# Substitutions in an antibody Fv against an Alteromonas DUF4844 protein

The target was a DUF4844 domain-containing protein from Alteromonas.

Target sequence: MEYSPLLEVQDQILVITQSTLSELKSFKDSELFAELPGSVPNEKQLLTKLLDSILDTIINGLLQNPSKLWVMETFLPVLEIMQMQDTEAKEHFGDHLEIIMDILNIESSDGFLSYYL

Starting Fv, with the heavy chain (HC) and light chain (LC) each numbered sequentially: VH: EVQLVESGGALVQPGRSLRLSCAASGFTIDDYEMHWVRQAPGKGLEWVSGIKNNVINGGYADSVKGRFTISRDNAKNSLYLQVNSLRAEDTALYYCVKDLGGSYDSDDPEQELQYWGQGTLVTVSS VL: DIVMTQFPLSLPVTPGEPASISCRSSQSLQLLPGIYLLDWYLQKPGQSPQLLIYLDDLRDSGVPDRFSGSGSGTDFTLKISRVEAEDVGVYYCMQSFGPSTFGQGTRLEIK

Predicted starting complex, target first:
Amino acid sequence: MEYSPLLEVQDQILVITQSTLSELKSFKDSELFAELPGSVPNEKQLLTKLLDSILDTIINGLLQNPSKLWVMETFLPVLEIMQMQDTEAKEHFGDHLEIIMDILNIESSDGFLSYYL
Amino acid sequence: EVQLVESGGALVQPGRSLRLSCAASGFTIDDYEMHWVRQAPGKGLEWVSGIKNNVINGGYADSVKGRFTISRDNAKNSLYLQVNSLRAEDTALYYCVKDLGGSYDSDDPEQELQYWGQGTLVTVSS
Amino acid sequence: DIVMTQFPLSLPVTPGEPASISCRSSQSLQLLPGIYLLDWYLQKPGQSPQLLIYLDDLRDSGVPDRFSGSGSGTDFTLKISRVEAEDVGVYYCMQSFGPSTFGQGTRLEIK
């Protein structure tokens, strides 16, 4: 049997309200990675592009997929890209994923994020 | 200053083998994805092989599978390409490439950029 | 392997005019919504290739903003808003969705 960190995720049905979607949209419209200088080669631009993709996917699909597991599945392809980034980039990206989890009332990734970041 | 210096290219007969080397300086080679890209004289670019950071096994283009082997020697901070059973169509300038990205302790923006060496020429001729 | 097809293969331009180079892949390069594993390279005469654009539309450090990438799915475009003499060379698209493959190249020349 092939191991995946997703196997460790305990699924959770998410309660999605208009406030949930509004908070996600507001987060997406904020200055993502504001703590990073815009002139650092590739870092801020890349992280913003990756997080925008996650946010768009979640905003458009969350009502049909109110599931913690589905959200972690949405993170997965981006987390695989993030494994190749430096420790500082991983920390900043992880902090932003935690904001998404907070908005969704997900208290833990069950080790899924720390496996990649 | 990041530098990549390739060596090991030569004029050889078909069926022979060579070991191409890429000496890296200004960064730790195991922290970055590394590639070999070749360019036949007057032709376009062809990706040959790549090896991800912190991974032993590499990937290969179909044209070289089973004949070429990519490897790293972290003690020498060097990338290698063992090229076996050489054919005329393997004639090319072989570039060593450090891909863009970061590593542990990488606060230097220069180390996040992509770099190409000058290439080492392999000529396979009877 | 994924086949990358570029057009045109030769592109003579007058300095100061716009230029556009197209690249088509034999299958989708979409990793995620809005994320395409398509890069653009420039090889100036006598030089090693250099990265211009990665992930379809992100400029590498130091690349002038007159260069822009766009596209989706299988169709991608590199645009140069005003061509300068230093832009002469061969442009390649490359995909990294599967084992990397390059297009044939587009030679840009000043008339």

All structures and effects on binding described here were inferred by computation, and none was measured.

## HC Y104D

HC Y104D, in CDR-H3, was predicted to stabilize the complex and became the current lead. The tyrosine had found no consistent partner, whereas the aspartate hydrogen-bonded to both the backbone and the side chain of target T87. A short carboxylate is well suited to accepting such a pair of bonds, which probably explained the gain. Elsewhere, LC R59 and S61 gained backbone hydrogen bonds with target Q45 and N42, respectively, while LC L32 left target P77.

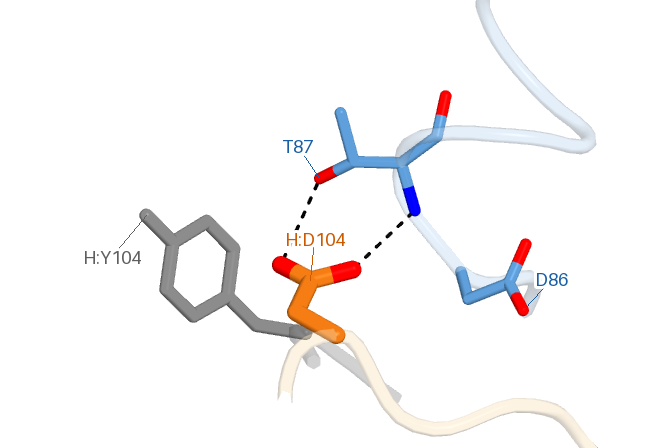
HC Y104D near target D86 and T87, with the old side chain in gray, the new one in orange and target residues in blue. Throughout, dashed lines are the polar contacts of just the one model drawn; the text counts only contacts that most of the models share.

## LC L31F

In CDR-L1, LC L31F scored level with the current lead and was not kept. Leucine had rested against target P77 and I81. Phenylalanine held only I81, while neighboring LC L32 picked up P77, so the nonpolar packing seemed merely to have been redistributed.

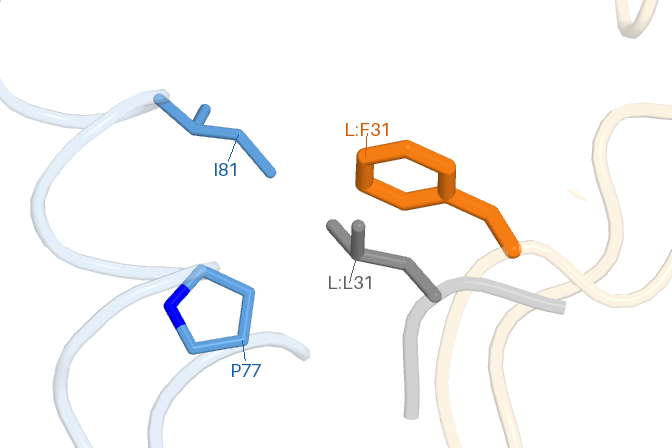
LC L31F beside target P77 and I81.

## HC L100R

The CDR-H3 substitution HC L100R was computed to be favorable and was carried forward. The contacts did not explain why: leucine had only grazed target N42, arginine had no lasting partner, and LC L31, Y54 and L55 lost their packing against target I81, N42 and K49, respectively. Long-range attraction to this acidic target was one possibility.

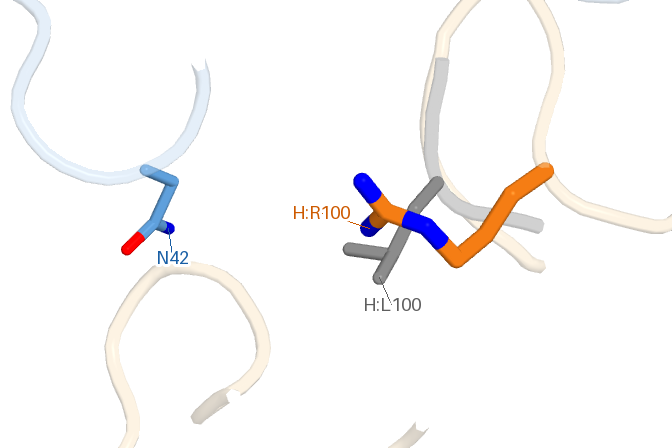
HC L100R shown with target N42.

## LC L31Q

LC L31Q was expected to reduce affinity, so leucine stayed. Glutamine still lay against target P77, and HC N53 gained a contact with target M84. The likely cost was placing a polar amide against the nonpolar proline ring, at a position where phenylalanine had been tolerated.

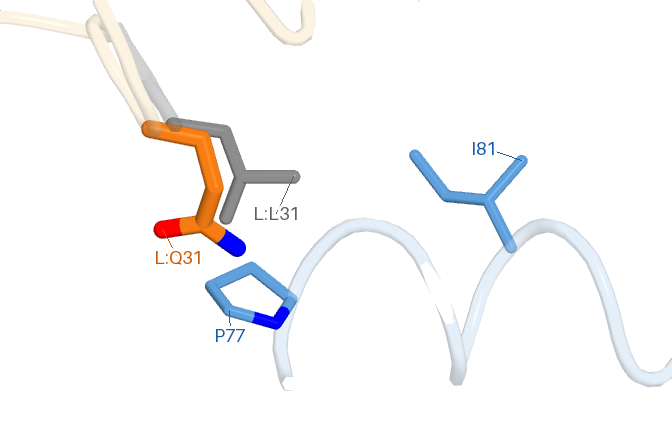
LC L31Q next to target P77 and I81.

## HC G101L

The HC G101L variant scored below the current lead and was dropped. This CDR-H3 glycine had only brushed target M84. Leucine packed against the methionine, but HC D104 lost both hydrogen bonds to target T87. Making room for a side chain apparently cost the loop a more valuable polar attachment.

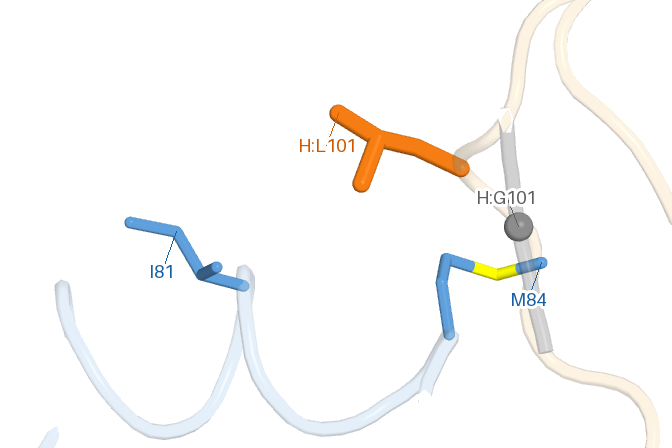
HC G101L near target I81 and M84, with the previous binder superposed on the new pose.

## LC P33I/I35G

Together, LC P33I/I35G were predicted to destabilize the complex severely, and neither was retained. In the current lead, LC P33 made a backbone hydrogen bond with target S53, and LC I35 lay against target K49, L50 and S53. The variant could not be placed reliably on the target, so its contacts were unknown. Removing a hydrophobic side chain while loosening CDR-L1 was a plausible cause, though the two effects could not be separated.

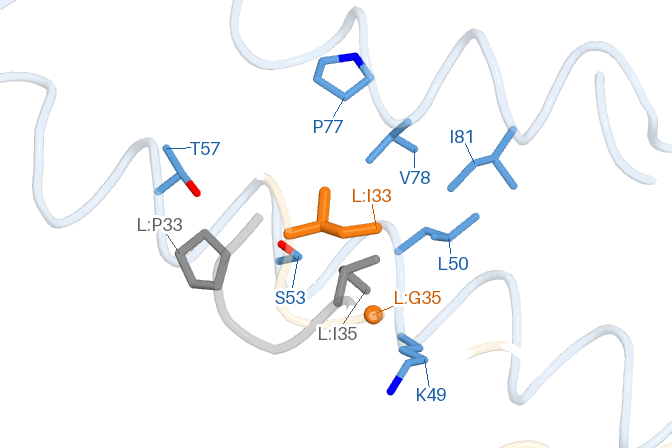
LC P33I/I35G superposed on the earlier pose, among target K49, L50, S53, T57, P77, V78 and I81.

## HC G101V with LC Y54L

Combining HC G101V with the framework substitution LC Y54L was computed to be strongly unfavorable, and the current lead stood. The original residues had made only glancing contacts, with target M84 and L46 respectively, and the variant gave no trustworthy binding geometry. The result fitted a preference for glycine at HC 101, but losing the tyrosine could equally have been responsible.

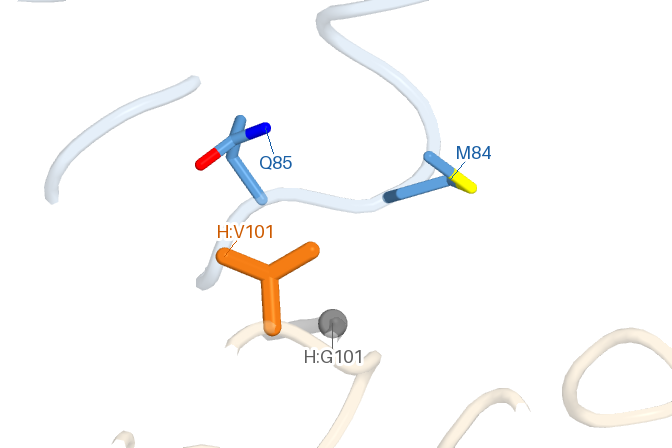
HC G101V beside target M84 and Q85.

## HC S106Y with LC P33Y

The pairing of HC S106Y and LC P33Y was expected to enhance affinity, and both entered the current lead. LC Y33 preserved the backbone hydrogen bond with target S53 and added packing against target D56, one helical turn further along, while LC L32 gained target I54. HC 106, in CDR-H3, made no persistent contact as either residue. The contacts thus pointed toward the light chain, although neither substitution was tested alone.

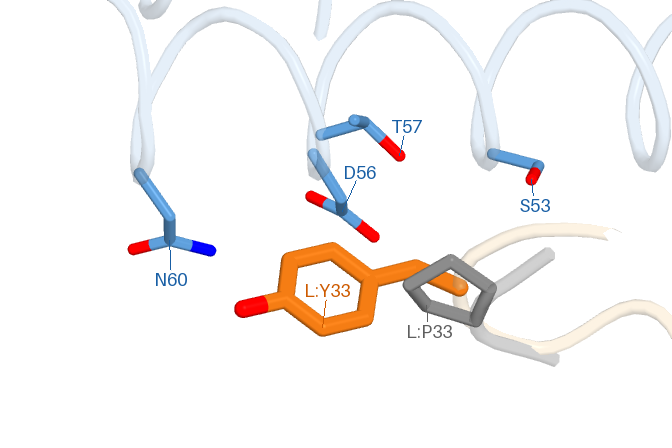
LC P33Y alongside target S53, D56, T57 and N60.

## LC L32A/L55M

Predicted stability was essentially unchanged by LC L32A/L55M, which was not adopted. At LC 32, alanine gave up the leucine's contacts with target S53, I54 and T57 and touched P77 instead. In CDR-L2, LC L55 had only skimmed target L46 and K49, whereas methionine packed against L46 and I81 and made a backbone hydrogen bond with K49. Meanwhile, LC G34 lost its bond to target K49 and LC I35 lost target L50. Gains and losses may have cancelled.

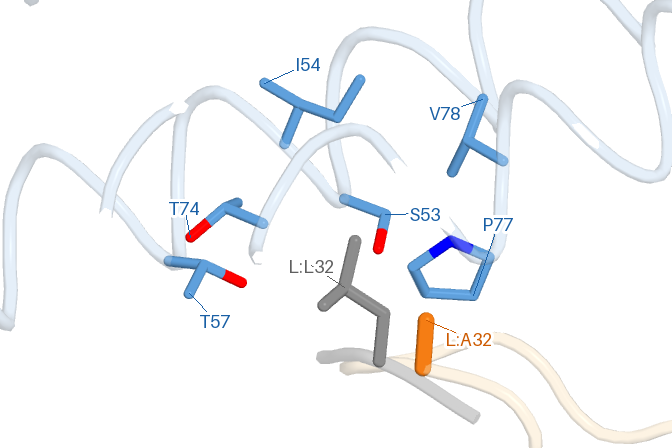
LC L32A among target S53, I54, T57, T74, P77 and V78.

## LC L31Y/L32I

LC L31Y/L32I scored about the same as the current lead, so both leucines remained. Tyrosine kept the contact with target P77, hydrogen-bonded to its backbone and reached target I81. Isoleucine held target S53 but exchanged I54 and T57 for P77. LC R59 gained a backbone hydrogen bond with target N42, yet LC G34 and I35 again lost their hold on target K49 and L50, respectively. CDR-L1 seemed to have traded its grip on one helix for contacts on another.

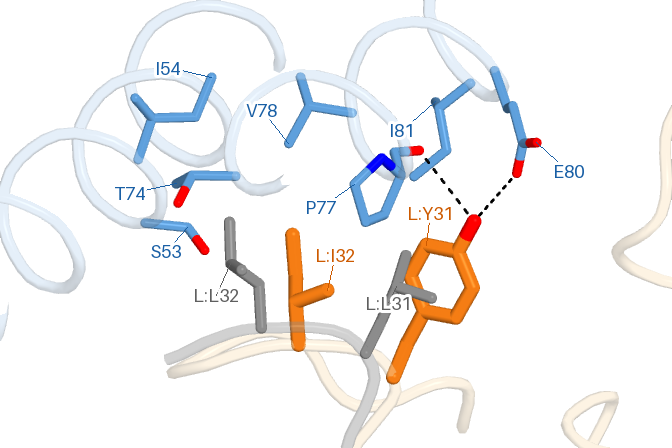
LC L31Y/L32I with nearby target residues, including S53, I54, P77 and I81.

## LC L31Q in the updated background

Repeated with HC Y106 and LC Y33 present, LC L31Q was again computed to be unfavorable and was discarded. Both leucine and glutamine contacted target P77, which reinforced the inference that the hydrophobic character of this contact mattered.

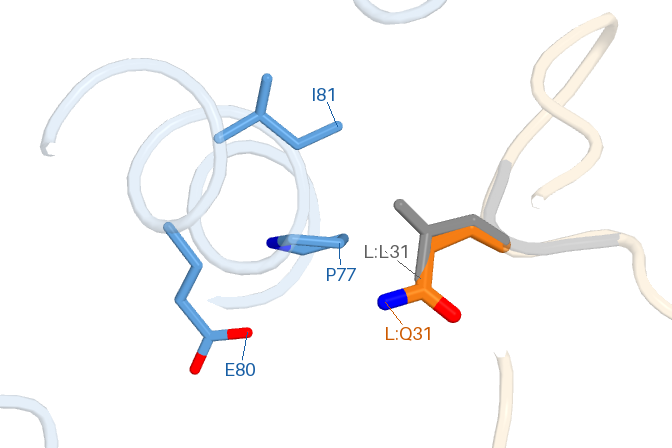
LC L31Q near target P77, E80 and I81.

## HC E110Y

HC E110Y, in CDR-H3, scored far below the current lead and did not replace it. Neither side chain engaged the target consistently, but the Fv shifted its position. The only contact lost was a presumably repulsive approach of HC E112 to target D86, so the contacts did not account for the penalty.

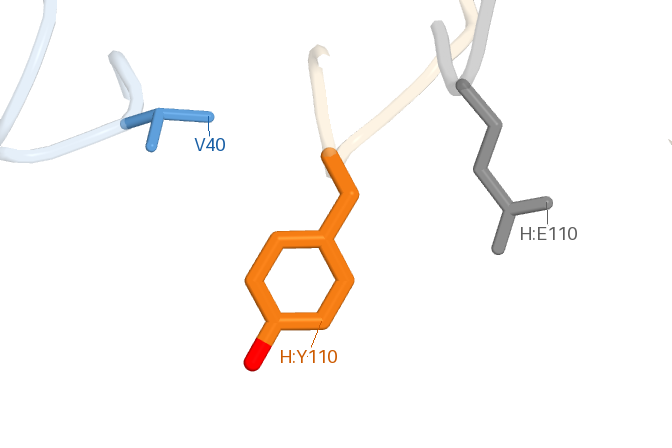
HC E110Y and target V40, with the previous binder superposed on the new pose.

## HC E110Y with LC I35L

HC E110Y together with LC I35L was predicted to stabilize the complex, and this variant became the current lead. HC Y110 still had no regular partner. At LC 35, isoleucine had been touching target L50 and S53, and leucine extended this to K49. Nearby, LC L32 added target P77 and LC Y33 gained a backbone hydrogen bond with target T57.

Since only LC I35L distinguished this variant from the preceding one, it accounted for the reversal, perhaps because moving the side-chain branch away from the backbone let CDR-L1 settle against the helix. Whether HC Y110 contributed anything remained unclear.

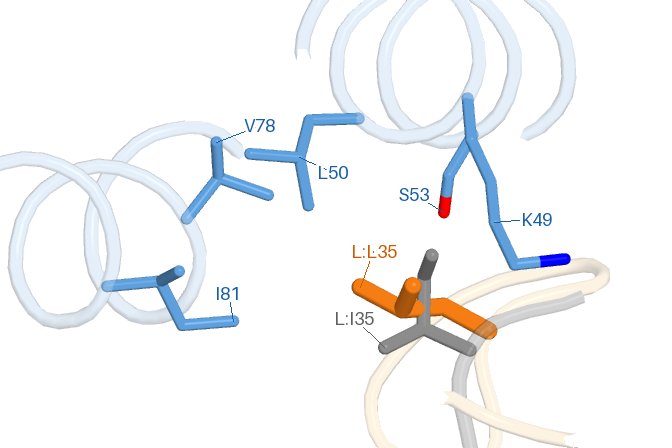
LC I35L among target K49, L50, S53, V78 and I81.

## LC L58Q

In CDR-L2, LC L58Q was expected to reduce affinity sharply and was rejected. Glutamine retained the leucine's contacts with target L46 and K49, but the Fv moved. HC G102 and D104 lost their hydrogen bonds to the backbones of target M84 and T87, respectively, and D104 drew away from the like charge of target D86. Leucine's nonpolar packing may therefore have helped orient the whole Fv.

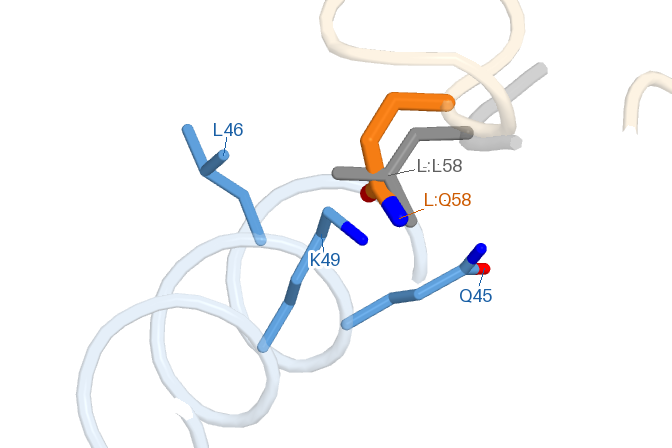
LC L58Q beside target Q45, L46 and K49.

## The final design and what the predictions favored

The best design carried HC L100R/Y104D/S106Y/E110Y and LC P33Y/I35L. It scored far above the starting Fv, and its interface was modelled with confidence.

Final sequence: VH: EVQLVESGGALVQPGRSLRLSCAASGFTIDDYEMHWVRQAPGKGLEWVSGIKNNVINGGYADSVKGRFTISRDNAKNSLYLQVNSLRAEDTALYYCVKDRGGSDDYDDPYQELQYWGQGTLVTVSS VL: DIVMTQFPLSLPVTPGEPASISCRSSQSLQLLYGLYLLDWYLQKPGQSPQLLIYLDDLRDSGVPDRFSGSGSGTDFTLKISRVEAEDVGVYYCMQSFGPSTFGQGTRLEIK

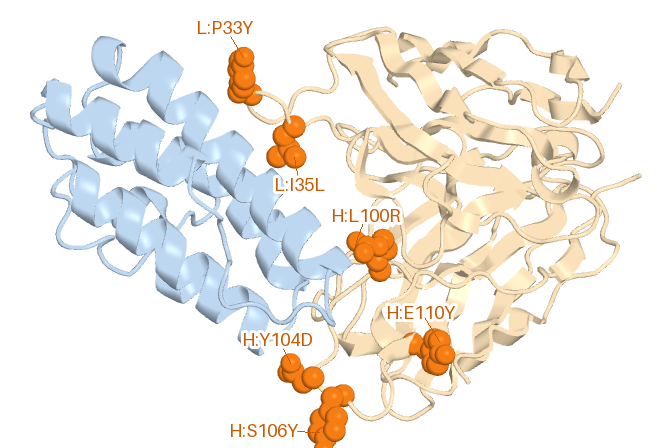
The final complex, with the target in pale blue, the binder in pale orange and side chains that differ from the start as orange spheres.

The predictions favored a largely hydrophobic light-chain surface against the target's helices. LC L31 and L32 covered target P77, LC L35 lay on K49, L50 and S53, and LC Y33 on D56 and T57. LC L58 packed against target L46 and K49, and that lysine also formed a salt bridge with LC D57 and a backbone hydrogen bond with LC G34. In CDR-H3, the preferred arrangement was compact and polar, with glycine at HC 101, HC G102 bonded backbone to backbone with target M84, and a short acceptor at HC 104 for target T87. Arginine was favored over leucine at HC 100 despite lacking a direct partner.

The predictions argued against glutamine at LC 31 or 58, bulk at HC 101, and HC E110Y without LC I35L. They also disfavored glycine at LC 35, at least when paired with LC P33I.